Side-chain chemistry of a minibinder for phosphoribosylpyrophosphate synthetase

How can a small protein cover a surface where hydrocarbon lies among carboxylates and backbone polar groups? Burying hydrocarbon is favorable, but polar groups that lose their water need new partners. This was the problem posed by a site on phosphoribosylpyrophosphate synthetase from Bacteroidota.

The target sequence was: MTNYDTLTEAIDTKQAEGYTFDFNLSNSTLSCKTLNKTFESSEFNVDAFYRFEGDSNPDDSSILYAIQTESGVKGLLVDAYGAYSDNLNAAMIQKLKMR

The starting binder, 94 residues long, was: SYMVLELIKEAFAKLKEILGDIADKVDDLYEELLSIYRKDKGTFSDVNLLVIANQTIYDFIKKYAPEEKKEETREFLKEGRELIKALQKARNAQ

In silico complex, binder last:
């Protein structure tokens, strides 16, 4: 497993590995605005994730998720500082390991 | 986006006020972040660019900031995290 020193290094490397789409989370679905598509938790896998420590506690961390959908779309999801946790169902929380 | 550059400029002006004794190192960091932004051909979202900036500043502060500036730099970083969190939530609601 490769550890990255910085978020920038991780993003650059994963983009070179084909994770070129930018994902977002909305209403317990993974979305890609560029493709105008959404994916349920059953429709993608997390190929890798990387945590970058913040200042005070685990909730101040950033996490980079490298994701591939069942249809073959590869992209990145950045979760900064716990921003997504309020609206996710249990399946999505488990898929993303947001404990 | 032009908004991201202005936010980064404002953040670095404040950071230089806090860390004036190492202003040359702060200037070097700013140029590094501008280089990342200029290299990006629209592949990073505005929010992702701000997360990158805040994380890079955090790593810099952890390595170089003097102990007597810990409270000020902690508050500076908290303000950045809160802004980014709000922007991510706004993007999520779209």
């Amino acid at each position: 497993m490769t550890n990255y020193d910085t978020l920038t290094e991780a993003i650059d490397t994963k983009q070179a590995e084909g994770y070129t789409f930018d994902f977002n989370l909305s209403n317990s679905t993974l979305s890609c605005k560029t493709l105008n598509k959404t994916f349920e938790s059953s429709e993608f896998n997390v190929d890798a994730f990387y945590r970058f420590e913040g200042d005070s506690n685990p909730d101040d961390s950033s996490i980079l998720y490298a994701i591939q959908t069942e249809s073959g779309v590869k992209g990145l999801l950045v979760d900064a500082y716990g921003a997504y946790s309020d609206n996710l169902n249990a399946a999505m929380i488990q898929k993303l390991k947001m404990r | 986006s032009y908004m991201v550059l202005e936010l980064i400029k404002e953040a670095f002006a404040k950071l230089k006020e806090i860390l004036g004794d190492i202003a040359d190192k702060v200037d070097d960091l700013y140029e590094e972040l501008l280089s990342i932004y200029r290299k990006d051909k629209g592949t990073f979202s505005d929010v992702n660019l701000l997360v990158i900036a805040n994380q890079t500043i955090y790593d810099f502060i952890k390595k170089y900031a003097p102990e007597e500036k810990k409270e000020e730099t902690r508050e500076f970083l908290k303000e950045g995290r809160e802004l980014i969190k709000a922007l991510q939530k706004a993007r999520n609601a779209q």

All structures and outcomes here were computed, with a model's assessment of the interface standing in for measured binding. Each trial mutated the baseline, meaning the best binder up to that point.

The first trial was Asn48Lys + Arg81Asn. Asn48, in the binder's third helix, hydrogen-bonded to target Asp22 and touched Val78, while Arg81, in the fourth, formed a salt bridge with target Asp60 and lay against Tyr81. The variant was less likely to bind, by the model. Its pose was too uncertain to read contacts from, so a lost salt bridge was only a possible explanation.

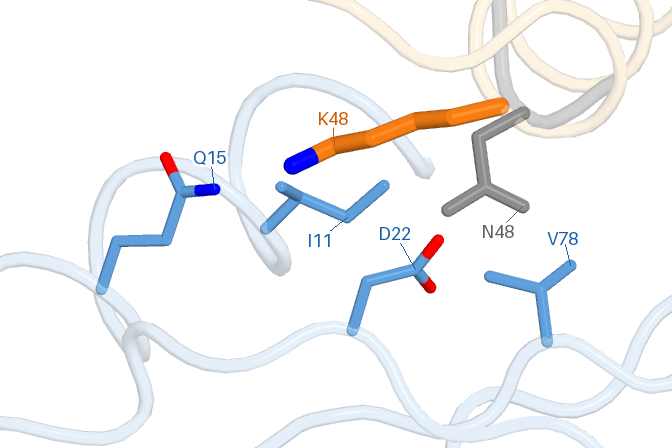
Asn48Lys is laid onto the baseline pose, with the old side chain gray, the new one orange, and target Ile11, Gln15, Asp22 and Val78 blue. Throughout, dashed lines are the polar contacts of just the one model drawn; the text goes by what most predictions agree on, which may be fewer bonds.

Ser45Asp changed a binder loop residue that only grazed target Asp22. The modelled interface improved greatly, and this became the baseline. Asp45 hydrogen-bonded to target Asp22 through its own backbone, and binder Glu32 and Ile36 gained contacts with target Thr8 and Ile11, respectively, although some packing was lost elsewhere. Since the bond used the main chain, the benefit may have come from how the loop sat.

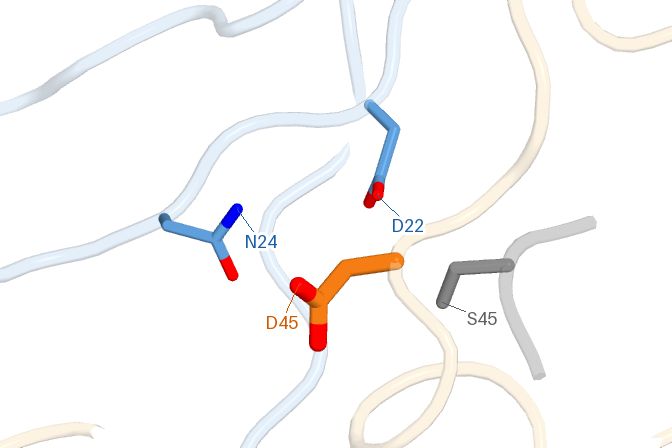
Ser45Asp is shown with target Asp22 and Asn24.

Asp45Glu then lengthened that residue, whose backbone held target Asp22, by a methylene. The prediction hardly moved, and Asp45 stayed. Glutamate kept the backbone bond and added a hydrogen bond to target Asn24, suggesting that either acid could support the loop.

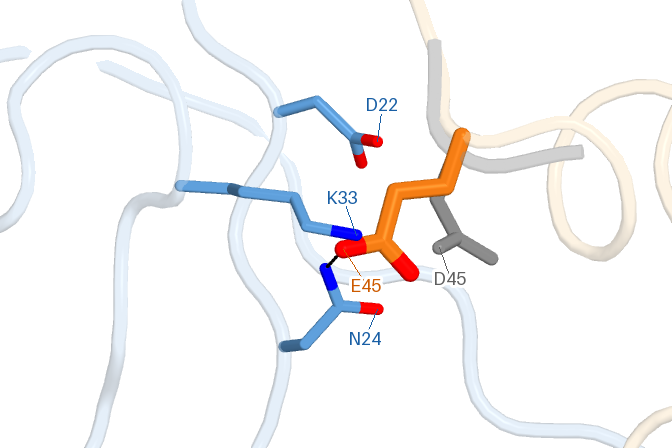
Asp45Glu appears beside target Asp22, Asn24 and Lys33.

Next came Lys41Arg + Asn48Met. Lys41, in the binder's second helix, rested on target Phe21, and Asn48 now hydrogen-bonded to target Asp22, Asn24 and the Phe23 backbone. The modelled interface deteriorated sharply. Arg41 found no lasting partner, while Met48 lay against target Asp22, Leu76 and Val78 without those bonds. Covering a carboxylate with no donor to satisfy it was plausibly costly, though the mutations were not separated.

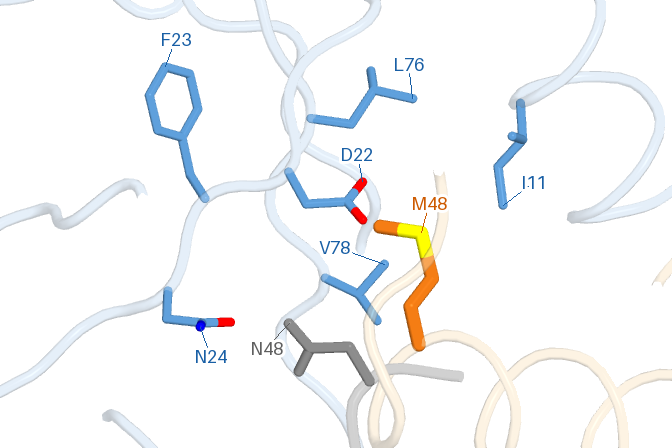
Asn48Met is shown among target Asp22, Phe23, Asn24, Leu76 and Val78.

Lys41Gln + Arg81Lys altered the same contact with target Phe21, along with the salt bridge to target Asp60. By the model, binding was about as likely as before, so the baseline stood. Gln41 touched target Thr20 and Phe21, with a main-chain hydrogen bond to the former, and Lys81 kept the bridge. Either positive side chain apparently served at binder position 81.

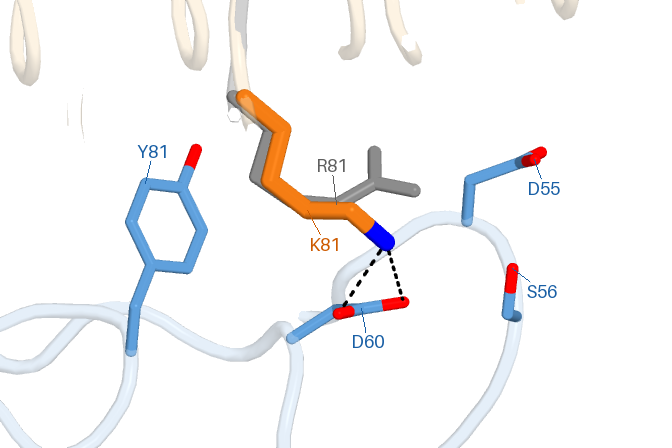
Arg81Lys is drawn with target Asp55, Ser56, Asp60 and Tyr81.

Asn48Lys + Gln55Trp replaced two third-helix amides. Asn48 bonded to the target strand around Asp22, while Gln55 touched target Leu7 and Phe52 and bonded to Ser62 and the Glu53 backbone. The modelled interface held level, and neither mutation was kept. Lys48 made a salt bridge with target Asp22 and preserved the neighboring hydrogen bonds, and Trp55 extended its packing to target Tyr81. Lysine could evidently fit at position 48 in this setting, although opposing effects might have cancelled.

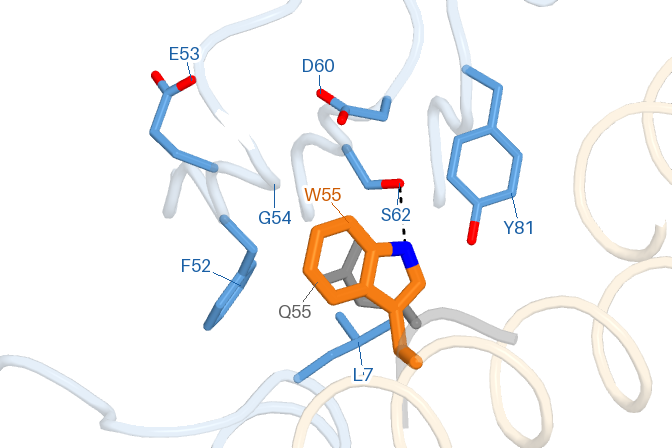
Gln55Trp is shown with target Leu7, Phe52, Glu53, Ser62 and Tyr81.

Tyr58Thr removed a third-helix ring that lay along target Glu53 to Asp55 and hydrogen-bonded to the Gly54 backbone. Predicted binding was essentially unchanged, and tyrosine remained. Thr58 touched only target Gly54, but binder Lys62 picked up hydrogen bonds to that loop's backbone, perhaps compensating.

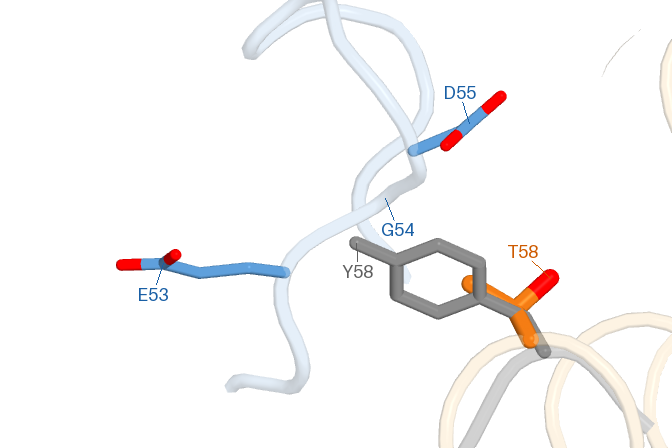
Tyr58Thr appears with target Glu53, Gly54 and Asp55.

In the second helix, Ile36Ser replaced a residue that contacted target Thr8 and Ile11 and bonded through its backbone to Gln15. The model found this about as likely to bind, leaving the baseline in place. Ser36 scarcely reached target Asp12, while binder Phe44 took up contact with target Ile11, which may have made the isoleucine dispensable.

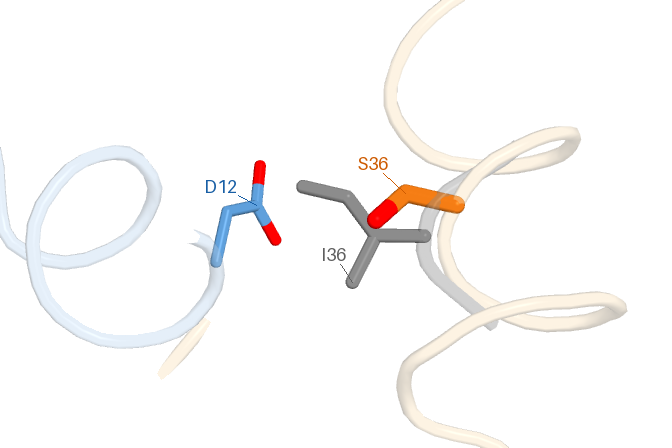
Ile36Ser is shown near target Asp12, with the old binder laid onto the new pose.

Asp40Tyr + Val51Ile followed. Asp40, in the second helix, hydrogen-bonded to the backbone of target Asp22, and Val51, in the third, touched target Val78. The modelled interface improved, and both mutations entered the baseline. Tyr40 lay against target Thr8 and Ile11, bonding to Asp12 and the Thr8 backbone, while Ile51 reached target Ala80 as well as Val78. Fuller coverage of nonpolar surface was a likely reason, but neither mutation could be credited alone.

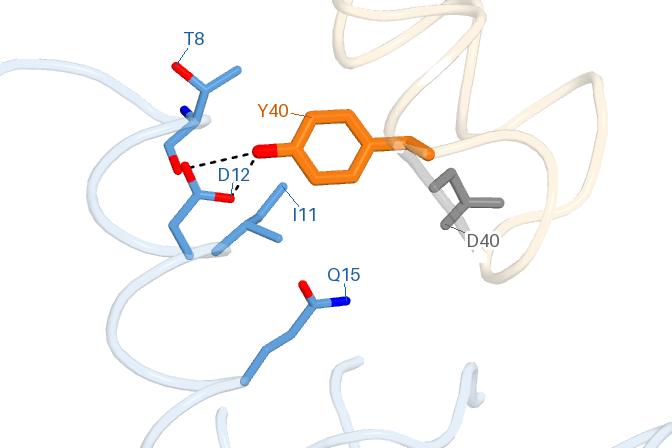
Asp40Tyr is shown with target Thr8, Ile11, Asp12 and Gln15, the old binder laid onto the new pose.

Gln88Lys put a charge on a fourth-helix residue that leaned on target Ala83. This variant was more likely to bind, by the model, and became the baseline. Lys88 formed a salt bridge with target Asp79 and hydrogen bonds to the backbone of Ala80 and Gly82. An ammonium group probably suited that cluster of oxygen atoms better than a neutral amide did.

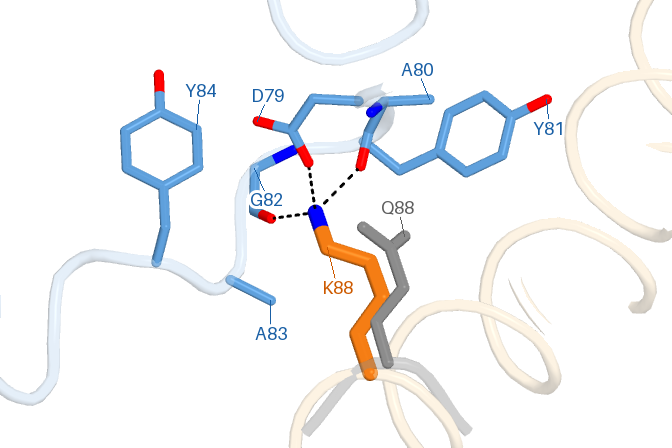
Gln88Lys is drawn beside target residues Asp79 through Tyr84.

Tyr40Arg + Asn54His exchanged the ring lying on target Thr8 and Ile11 and a third-helix amide bonded to target Tyr81. A large deterioration of the modelled interface followed. The pose shifted, with Arg40 turning to target Asp22, Gln15 and nearby backbone, and His54 holding no stable contact. The binder loop also lost its backbone bond to target Asp22 and its packing against Leu76 and Val78. Arginine may have competed with that loop, though histidine could have shared the blame.

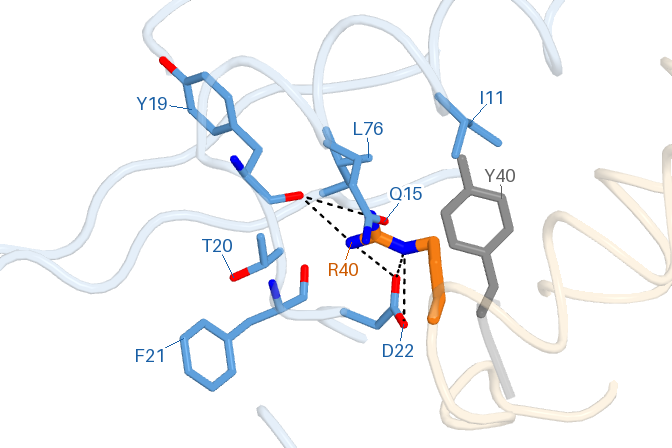
Tyr40Arg appears with target Gln15, Tyr19, Phe21 and Asp22, the old binder laid onto the new pose.

Lys88Met + Arg91Met changed two fourth-helix residues, the first paired with target Asp79 and the second hydrogen-bonded to target Asn24. By the model, binding became less likely. Met88 settled against target Ala83 and Tyr84, and Met91 had no consistent partner. Nonpolar contact seemingly could not repay the lost polar bonds, although each position's share was unresolved.

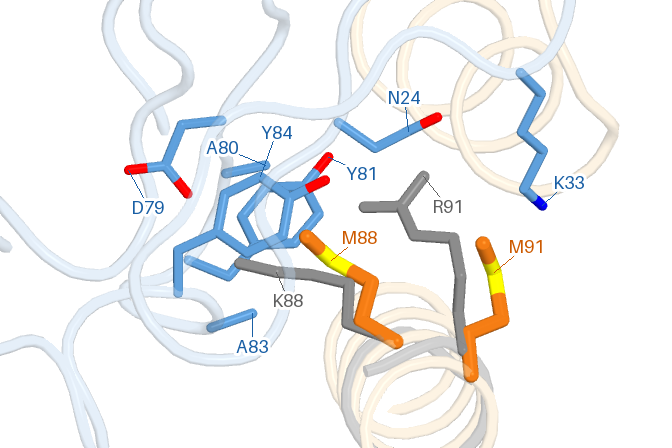
Lys88Met + Arg91Met is shown with target Asn24, Asp79, Ala80, Ala83 and Tyr84.

Phe44Leu shrank a binder loop residue that spanned target Ile11, Asp22, Leu76 and Val78. The modelled interface deteriorated. Of those partners, leucine retained only Asp22, suggesting that it lacked the reach to cover the hydrophobic patch.

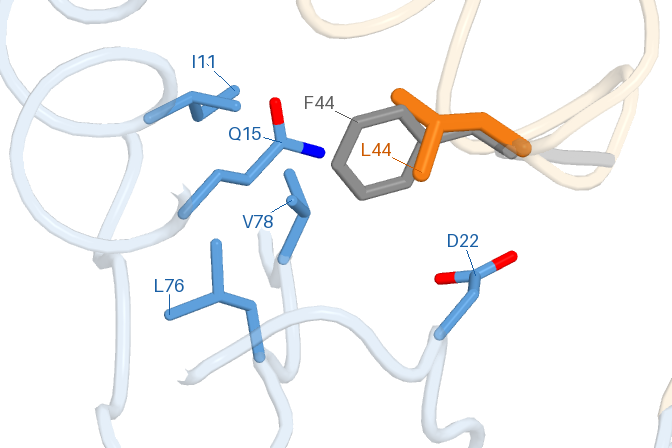
Phe44Leu is drawn with target Ile11, Asp22, Leu76 and Val78.

Phe44Asp put a carboxylate in place of the same ring on that patch. The model rated it far less likely to bind. Asp44 touched only target Lys33, and binder Tyr40 and Asp45 lost their bonds to target Thr8 and Asp22, respectively. A short acid presumably suited neither the hydrocarbon nor the negative charge beside it.

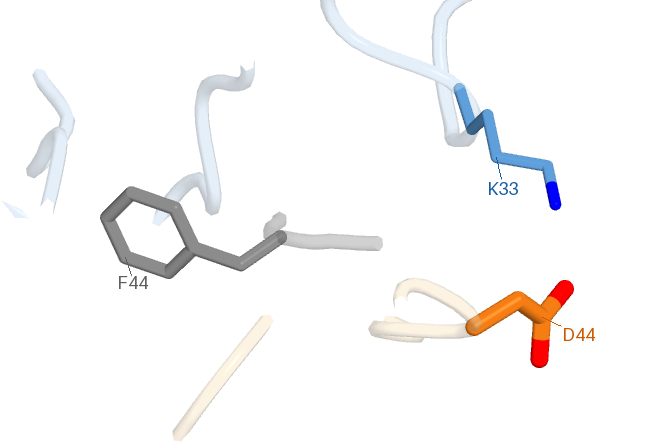
Phe44Asp is shown near target Lys33, with the old binder laid onto the new pose.

Phe44Lys swapped the ring, with its contacts to the patch and target Asp22, for a positive charge. Here the modelled interface deteriorated severely. Lys44 formed a salt bridge with that aspartate but left the hydrophobic residues untouched. All three replacements had lost this packing, which pointed to it as the ring's main contribution.

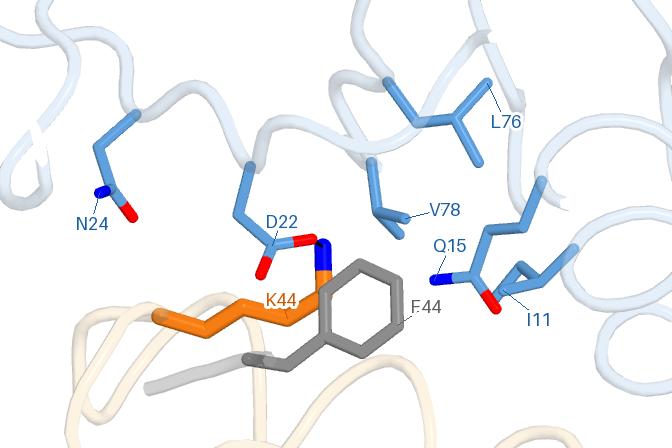
Phe44Lys appears among target Ile11, Asp22, Asn24, Leu76 and Val78.

Lys89Ala trimmed a fourth-helix side chain that rested on target Ala83. Predicted binding stayed much the same, and lysine was retained. Ala89 made no persistent contact, so the original one probably mattered little.

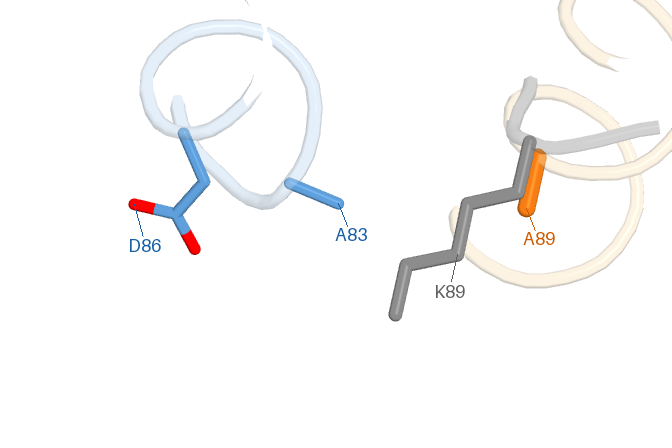
Lys89Ala is shown with target Ala83 and Asp86.

The best design overall carried Asp40Tyr + Ser45Asp + Val51Ile + Gln88Lys. It had a confidently predicted interface and was far more likely to bind than the start, by the model.

Its sequence was: SYMVLELIKEAFAKLKEILGDIADKVDDLYEELLSIYRKYKGTFDDVNLLIIANQTIYDFIKKYAPEEKKEETREFLKEGRELIKALKKARNAQ

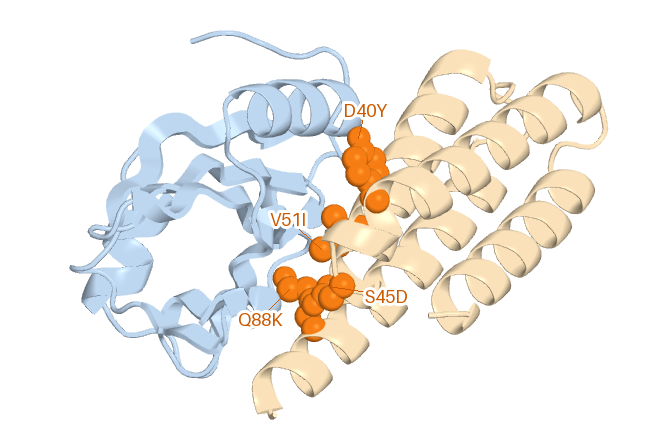
The whole final complex shows the target in pale blue and the binder in pale orange, with side chains that differ from the start as orange spheres.

What, then, did this target want from a binder? The predictions most clearly favored phenylalanine at position 44 over target Ile11, Leu76 and Val78, an acidic residue at 45 with its backbone bonded to target Asp22, and lysine at 88 facing target Asp79. On the weaker evidence of paired mutations, they favored tyrosine at 40 together with isoleucine at 51, a hydrogen-bond donor at 48, and a positive charge at 81 opposite target Asp60. Binder positions 36, 58 and 89 each tolerated a smaller side chain.

The predictions argued against a smaller or charged residue at 44, and against the pairs that put methionine in place of polar contacts or arginine at 40 with histidine at 54. Across this acidic site, they favored a new salt bridge only where the hydrophobic packing was also preserved.